Antibody Fv variants against an ABM domain-containing protein

Target, an ABM domain-containing protein: MLYTLVRLPKIKDGKDAEFREWFARSNEAFSKYPGFISRVLLEPNQGGNYASVVMHESLETFLAMHNSEEHDVLRNEVDAYFEGDPRPEFYTKVIG

Starting Fv: VH: EVQLVESGGGLVQPGGSLRLSCAASGFNFKRYLMNWVRQAPGKGLEWVSWIFSSGSLTYYADSVKGRFTISRDNAKNSLSLQMNSLRDEDTAVYYCARLGFPLAKDNRAVWGQGTTVTVSS VL: DIQMTQSPSSVSASVGDRVTITCRASQGISNNLAWYQQKPGKAPKFLIYADGTLDSGVPSRFSGSGSGTDFTLTISSLQPEDFATYYCLQGYSSPYTFGGGTKVEIK

Predicted structure:
């Protein structure tokens, strides 16, 4: 099982609603891919930027989704809302 | 125009080390998974390694695991391959490549011209 | 690992002939396959995806088809500039793997 912690960049001023709508829509699109388990958006309690936690069954299912044209289209859309780049870190579950 | 330009090839003795570099231009480098591919003289293409767009995830062919390290610097639009403990069978032309599989207009595959590594006594 | 079996290993053909090259994956890869052309002394050049999507500037005599495990590249009317070696690549599962190549020679 592959866990991805994504530190998101700052959302451009005035674009928070559009970003949240994009996240929900992209989440629905990605949930149809083989090996997708879950993807959540986390709001910071103490200031800072959003984070996301994403779970896939394997590296292969993660890469298959990221190689898709749909992912590329959705990734290009969200760039309009970002002040920087997402920073993913990858983890394997060892307990739980 | 999209370009990849490799450098750093040369002649090295077995057991030696060499670092290859690849300069990328004409596309948003930080968005793409990047690859090294090699071709030994008179042989077919062999995939060597990829690095995820962020640099935080890598994968290697079994033939090079533990000896080669792929890396990238997204601020400088550069890809690198550190090759240690070189062997005769590592003699090849090494290509920097973007290998895109989402069927999108802006995700075409791109190859560099290659840089030659010769491992010889 | 996914093995890519490419055939034939070589073909001699005349200008105007139809040439067909096949790749078989050892397991299903959906449509995650690309074809590359390599001329002697040059870097490989992307041609076409399995779904038939051509790279910019690639002549329409090149076509690609297949999904799952069996894939073909077809050159409908061979031209002198098509003398090259052709490779398939699967990008479905790591490690990525090339077919062994097909050398196309003009009689």
């Amino acid at each position: 099982m592959l866990y991805t912690l994504v530190r998101l960049p700052k959302i451009k001023d005035g674009k928070d609603a559009e970003f949240r709508e994009w996240f929900a829509r992209s989440n629905e699109a990605f949930s149809k891919y083989p090996g997708f388990i879950s993807r959540v958006l986390l709001e910071p309690n103490q200031g800072g930027n959003y984070a996301s936690v994403v779970m896939h069954e394997s590296l292969e299912t993660f890469l298959a989704m990221h190689n898709s044209e749909e992912h590329d289209v959705l990734r290009n859309e969200v760039d309009a809302y970002f002040e920087g780049d997402p920073r993913p870190e990858f983890y394997t579950k060892v307990i739980g | 125009e999209v370009q990849l330009v490799e450098s750093g090839g040369g002649l090295v003795q077995p057991g030696g080390s060499l670092r290859l570099s690849c300069a990328a231009s004409g596309f948003n480098f930080k968005r793409y998974l990047m690859n090294w591919v090699r071709q030994a003289p008179g042989k077919g293409l062999e995939w060597v390694s990829w690095i995820f767009s962020s640099g935080s995830l890598t994968y290697y062919a079994d033939s090079v695991k533990g000896r080669f390290t792929i890396s990238r610097d997204n601020a400088k639009n550069s890809l690198s391959l550190q090759m240690n403990s070189l062997r005769d069978e590592d003699t090849a032309v090494y290509y920097c490549a973007r290998l895109g599989f989402p069927l999108a207009k802006d995700n075409r595959a791109v190859w560099g011209q290659g840089t030659t590594v010769t491992v010889s006594s | 690992d996914i093995q890519m079996t490419q055939s034939p290993s070589s073909v001699s053909a005349s200008v105007g002939d139809r040439v067909t090259i096949t790749c078989r994956a050892s397991q299903g890869i959906s449509n995650n396959l690309a074809w590359y052309q390599q001329k002697p002394g040059k870097a490989p050049k992307f041609l076409i995806y399995a779904d038939g999507t051509l790279d910019s500037g690639v002549p329409s005599r090149f076509s690609g088809s297949g999904s799952g495990t069996d894939f073909t590249l077809t050159i409908s009317s061979l031209q002198p500039e098509d003398f090259a070696t052709y490779y398939c690549l699967q990008g479905y599962s790591s490690p990525y793997t090339f077919g062994g190549g097909t050398k196309v020679e003009i009689k």

The site lay mainly on the target's helices from Leu59 to Asp79, plus strand residues Pro88 and Phe90. In the starting design, heavy-chain Trp50, Phe52 and Leu57 covered a hydrophobic patch of target Leu59, Phe62, Leu63 and Phe90, while heavy-chain Lys30 and Arg31 paired with target aspartates. Numbering is sequential along each chain. All structures and effects were computed, and nothing was measured in the lab.

Heavy-chain Phe52Arg/Leu103Ile reduced predicted binding relative to the starting design. Phe52, in CDR-H2, had rested against target Phe62 and Phe90, whereas Leu103 had no stable contact. The mutant could not be placed reliably, possibly because a charge suited that aromatic patch poorly.

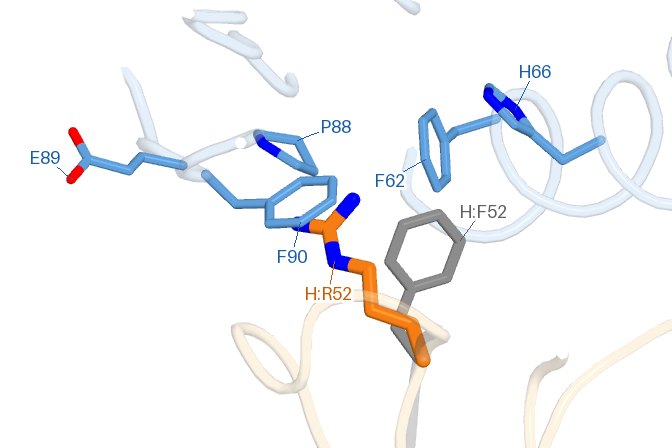
Heavy-chain Phe52Arg near target Phe62 and Phe90, with the old side chain gray, the new one orange and target residues blue. Each close-up shows one of several predicted models, with close polar atoms joined by dashes; the text counts only contacts that most of the models share.

Heavy-chain Leu33Thr/Phe52Arg with light-chain Ser93Arg greatly reduced predicted binding. Leu33 had only grazed target Leu63, and Ser93 target Glu60. No dependable complex emerged, but Phe52Arg was again a suspect, perhaps compounded by the other substitutions.

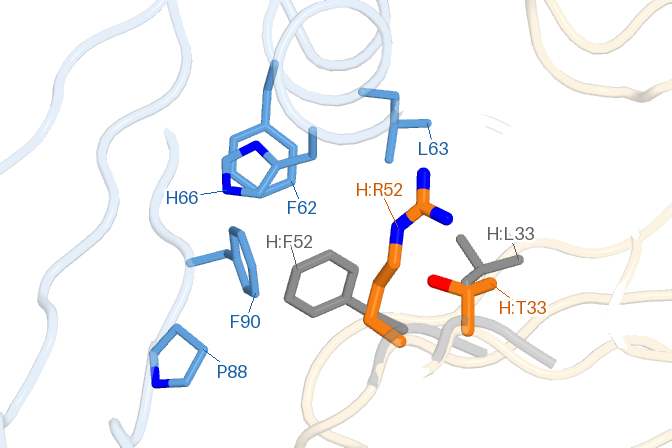
Heavy-chain Leu33Thr/Phe52Arg near target Phe62, Leu63 and Phe90.

Heavy-chain Asn28His/Asp106Asn improved predicted binding and became the current lead. Asp106, in CDR-H3, had sat close to target Asp72, and the neutral asparagine instead lay against target Glu69. Heavy-chain Lys105 also gained contact with target Glu69, and light-chain Ser93 with target Glu60. Neither residue at heavy-chain position 28 made a steady contact, so relief of charge repulsion was the likelier explanation, though it was not tested alone.

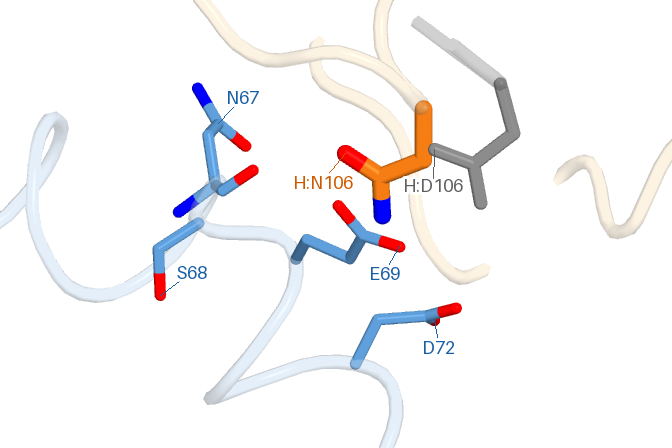
Heavy-chain Asp106Asn beside target Glu69 and Asp72.

Adding heavy-chain Tyr59Asp/Pro102Asn and light-chain Ser94Ala to that lead reduced predicted binding. Pro102 had fitted against target Leu63, Ala64 and Asn67; its replacement kept only Asn67, adding a hydrogen bond to that residue's backbone. The other two positions lost faint contacts with target Leu59 and Glu60. Elsewhere, heavy-chain Arg31 lost its salt bridge to target Asp72, and light-chain Ser93 its packing against Glu60. The new bond apparently could not offset these losses.

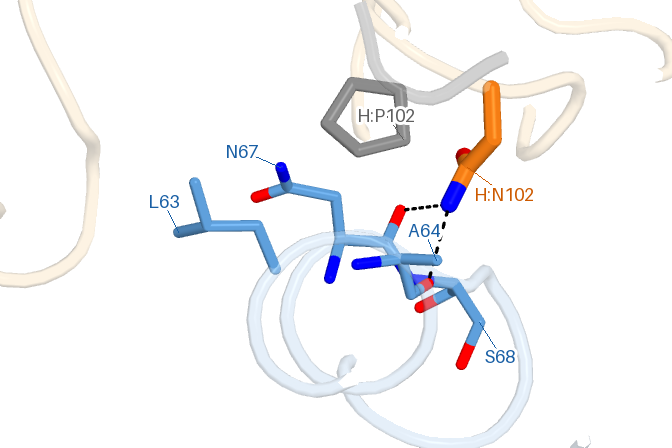
Heavy-chain Pro102Asn near target Leu63, Ala64 and Asn67.

With heavy-chain Pro102Val/Ala104His and light-chain Ser94Lys, predicted binding was sharply reduced. Ala104 had skimmed target residues 67 to 69, and Ser94 target Glu60. Larger side chains there, or loss of the rigid proline, may have disturbed the fit, but the new geometry was too uncertain to tell.

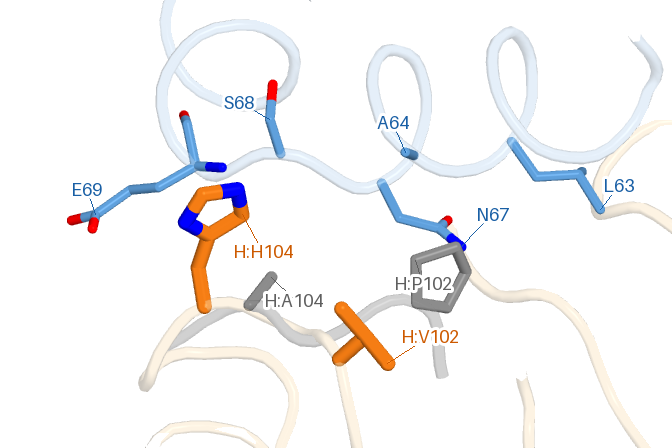
Heavy-chain Pro102Val/Ala104His near target Leu63, Asn67 and Glu69.

Heavy-chain Ser54Thr/Leu57Gly/Pro102Ala strongly reduced predicted binding and left no reliable pose. Ser54 had contacted target Pro88, and Leu57 target Phe90. Trimming both Leu57 and Pro102 plausibly removed useful nonpolar surface.

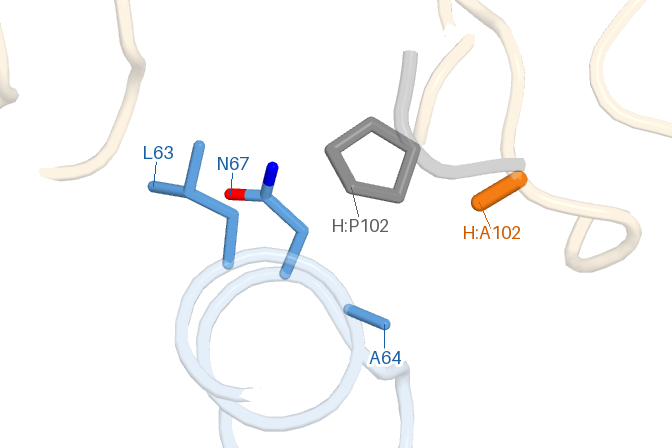
Heavy-chain Pro102Ala beside target Leu63, Ala64 and Asn67.

Heavy-chain Arg31Asp/Trp50Val/Pro102Val brought a large reduction in predicted binding. Arg31 had formed salt bridges with target Asp72 and Asp79 and a hydrogen bond with Asn76, while Trp50 had covered target Leu59 and Leu63. The mutant's placement was unresolved, but an acid facing acids and the loss of a broad aromatic ring were both likely liabilities.

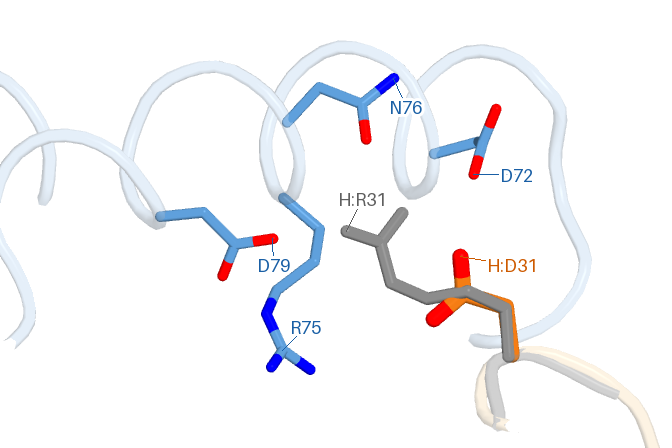
Heavy-chain Arg31Asp near target Asp72, Arg75, Asn76 and Asp79.

For heavy-chain Ser54Asp with light-chain Ser93Arg, predicted binding was greatly reduced. Ser54 had touched target Pro88, and Ser93 had hydrogen-bonded to target Glu60. Arginine might have been expected to pair with that glutamate, and without a trustworthy pose the drop went unexplained.

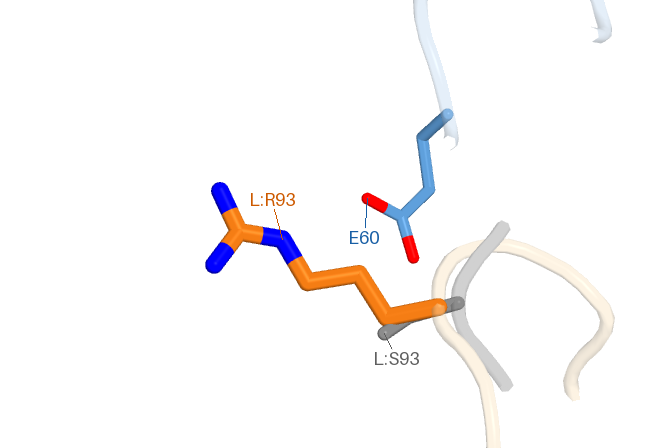
Light-chain Ser93Arg beside target Glu60.

Heavy-chain Lys30Asn/Leu57Phe/Tyr59Thr left predicted binding much reduced. Lys30 had paired with target Asp85, although it also lay near the like-charged Arg75. Leu57 had met target Phe90, and Tyr59 had brushed target Leu59. Lost charge pairing or crowding by phenylalanine could have contributed, but the new contacts could not be assigned.

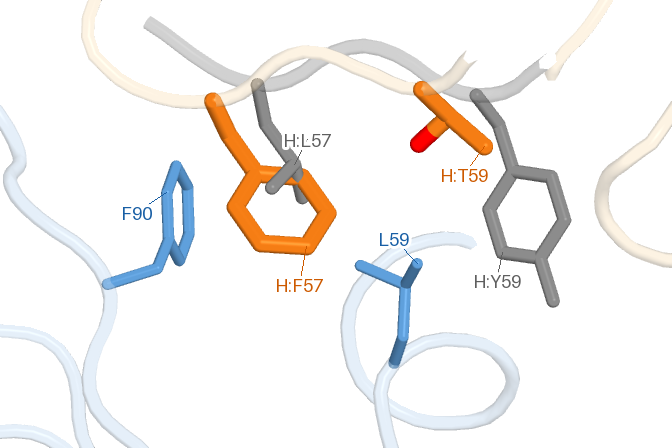
Heavy-chain Leu57Phe/Tyr59Thr near target Leu59 and Phe90.

Heavy-chain Phe52His/Leu57Tyr/Asn106Leu also greatly reduced predicted binding. In the current lead, Phe52 nestled among target Phe62, Leu63, His66, Pro88 and Phe90. The substitutions added polarity at this largely hydrophobic patch and put a nonpolar residue where Asn106 had met target Glu69. Either mismatch might explain why no convincing complex was found.

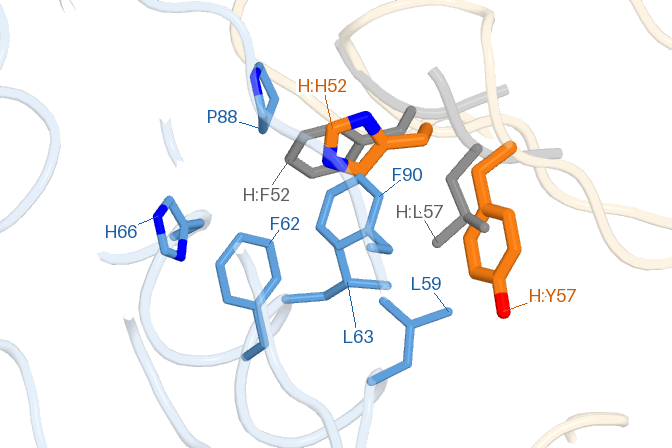
Heavy-chain Phe52His/Leu57Tyr near target Leu59, Phe62 and Phe90.

Heavy-chain Ser54Asp/Gly100Ala/Asn107Thr greatly improved predicted binding, and all three substitutions were carried into the current lead. Asn107 had scarcely reached target Asn67, whereas threonine hydrogen-bonded to its backbone. Asp54 only grazed target Pro88, and position 100 made no steady contact before or after. Heavy-chain His28 now hydrogen-bonded to target Asp72 and Asn76. Meanwhile, heavy-chain Lys30 and Arg31 lost their respective salt bridges to target Asp85 and Asp72, and heavy-chain Ser56 lost its bond to the target Pro88 backbone. The loops may have settled into a better arrangement, with no single substitution separable as the cause. Ser54Asp was evidently tolerable here, casting suspicion on its earlier partner, light-chain Ser93Arg.

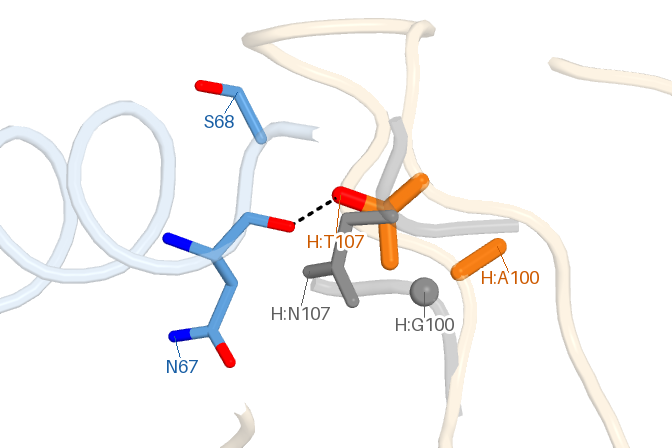
Heavy-chain Gly100Ala/Asn107Thr near target Asn67 and Ser68.

Against this new lead, heavy-chain Arg31Lys/Thr107Gln/Arg108Tyr sharply reduced predicted binding. Arg31 had engaged target Asp72, Arg75, Asn76 and Asp79, Thr107 had held the target Asn67 backbone, and Arg108 had lightly touched target Glu69. The Fv shifted, none of the replacements kept a steady contact, and heavy-chain His28 lost its hydrogen bonds. Keeping a positive charge at position 31 was not enough in this combination.

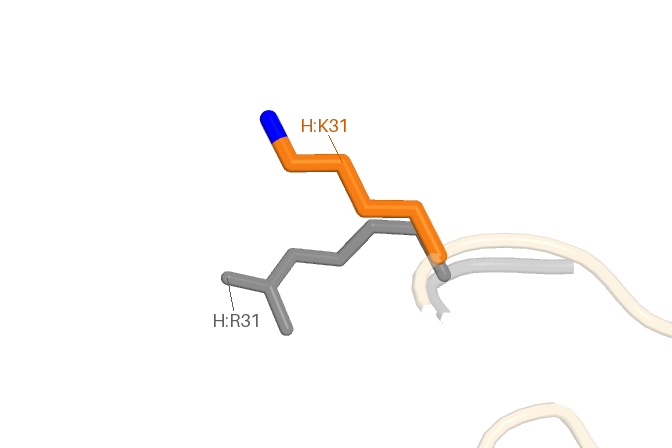
Heavy-chain Arg31Lys, with no target residue drawn.

After heavy-chain His28Asn/Tyr32Lys/Phe101Leu, predicted binding was strongly reduced. Asn28 gave up histidine's bonds and merely brushed target Asn76. Lys32 bonded to the target Asn67 backbone but lost tyrosine's packing and its bond to target Asp72. Leu101 did not retain phenylalanine's contacts with target Leu63, Ala64 and Asn67, and heavy-chain Thr107 lost its hydrogen bond. The rings probably supplied a fit that their replacements could not.

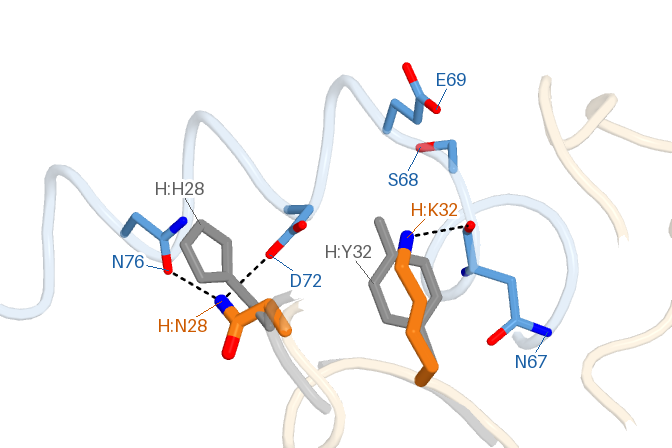
Heavy-chain His28Asn/Tyr32Lys near target Asn67, Asp72 and Asn76.

Heavy-chain His28Ala/Leu57Val/Phe101Ile greatly reduced predicted binding, leaving the binding mode uncertain. Alanine could not reproduce histidine's side-chain hydrogen bonds. Val57 presumably covered less of target Leu59 and Phe90, and Ile101 less of the target helix around Ala64.

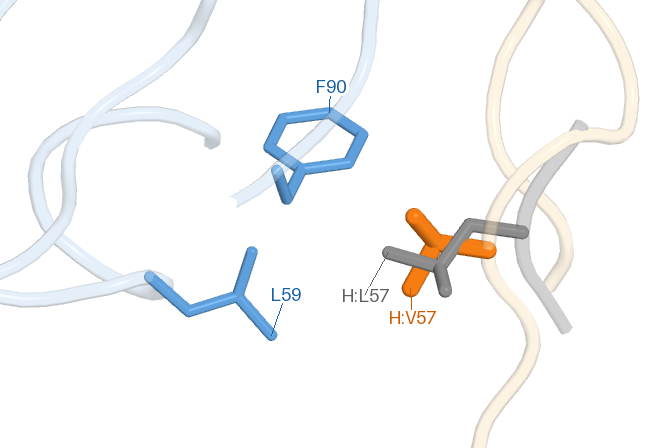
Heavy-chain Leu57Val beside target Leu59 and Phe90.

The heavy-chain Phe52Leu/Asp54Val mutant showed reduced predicted binding. Leu52 kept contact with target Phe90 but lost Phe62, Leu63 and His66, while Val54 sat more closely against target Pro88. This suggested that position 52 needed the ring's size and shape as well as its hydrophobicity.

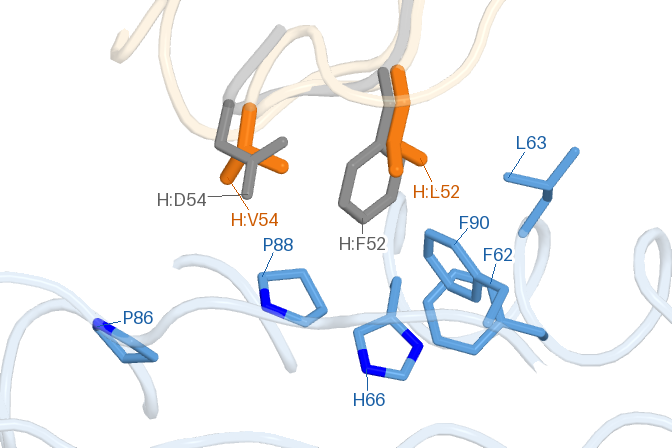
Heavy-chain Phe52Leu/Asp54Val near target Phe62, Pro88 and Phe90.

With heavy-chain Phe52Tyr/Leu57Ile/Leu103Val, predicted binding was greatly reduced. Tyr52 kept target Phe62 and Leu63 but lost His66 and Phe90, and Ile57 kept target Phe90 but lost Leu59. Val103 reached target Pro34 as well as Ala64, and heavy-chain Arg98 gained a salt bridge to target Glu69. A poorer fit at the hydrophobic patch seemed to outweigh those gains.

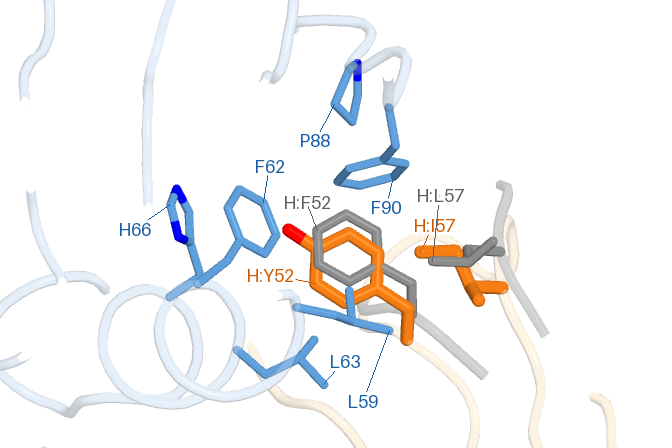
Heavy-chain Phe52Tyr/Leu57Ile near target Leu59, His66 and Phe90.

Heavy-chain Tyr32Phe/Ser56Asn left predicted binding essentially unchanged, and the current lead was kept. Phe32 still lay against target Asn67 and Asp72, without the hydrogen bond to Asp72. Asn56, where serine had grazed target Phe90, bonded to the target Pro88 backbone, and heavy-chain Arg98 paired with target Glu69. The tyrosine hydroxyl may have been dispensable, or these gains may have balanced its loss.

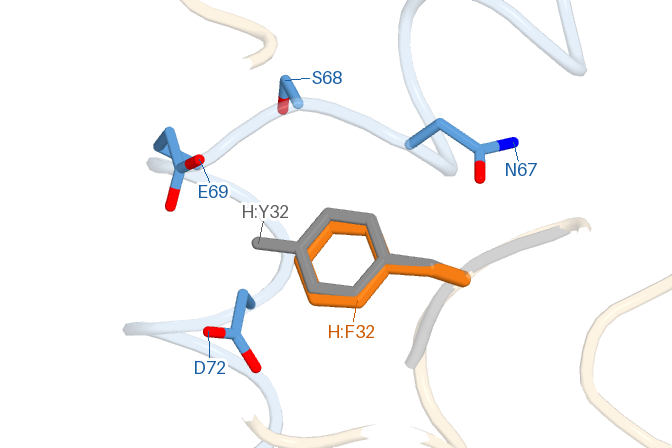
Heavy-chain Tyr32Phe beside target Asn67 and Asp72.

The best design overall carried heavy-chain Asn28His/Ser54Asp/Gly100Ala/Asp106Asn/Asn107Thr and the original light chain. Its interface was modelled with confidence, and predicted binding was greatly improved over the start.

Final Fv: VH: EVQLVESGGGLVQPGGSLRLSCAASGFHFKRYLMNWVRQAPGKGLEWVSWIFSDGSLTYYADSVKGRFTISRDNAKNSLSLQMNSLRDEDTAVYYCARLAFPLAKNTRAVWGQGTTVTVSS VL: DIQMTQSPSSVSASVGDRVTITCRASQGISNNLAWYQQKPGKAPKFLIYADGTLDSGVPSRFSGSGSGTDFTLTISSLQPEDFATYYCLQGYSSPYTFGGGTKVEIK

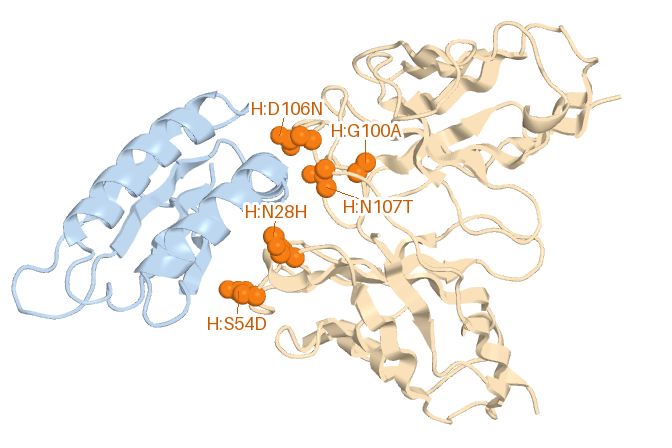
The final complex, with the target pale blue, the Fv pale orange and side chains that differ from the start as orange spheres.

The predictions favored a heavy chain that matched three parts of the target. The hydrophobic patch around target Leu59, Phe62, Leu63 and Phe90 was best covered by the large nonpolar side chains of heavy-chain Trp50, Phe52 and Leu57. Target Asp72, Asn76 and Asp79 suited hydrogen-bond donors and positive charge, supplied by heavy-chain His28 and Arg31, alongside an aromatic ring at position 32. Along target residues 63 to 69, the favored CDR-H3 kept Phe101 and Pro102 and carried small, neutral polar residues: Asn106 bonded to target Tyr33 and the Glu69 backbone, and Thr107 to the target Asn67 backbone.

Because every mutant combined substitutions, these preferences remained inferences. The predictions argued against acids facing target Asp72 or Asp79, against replacing heavy-chain Phe101 or Pro102, against arginine at light-chain position 93, and against even conservative changes to heavy-chain Phe52 and Leu57.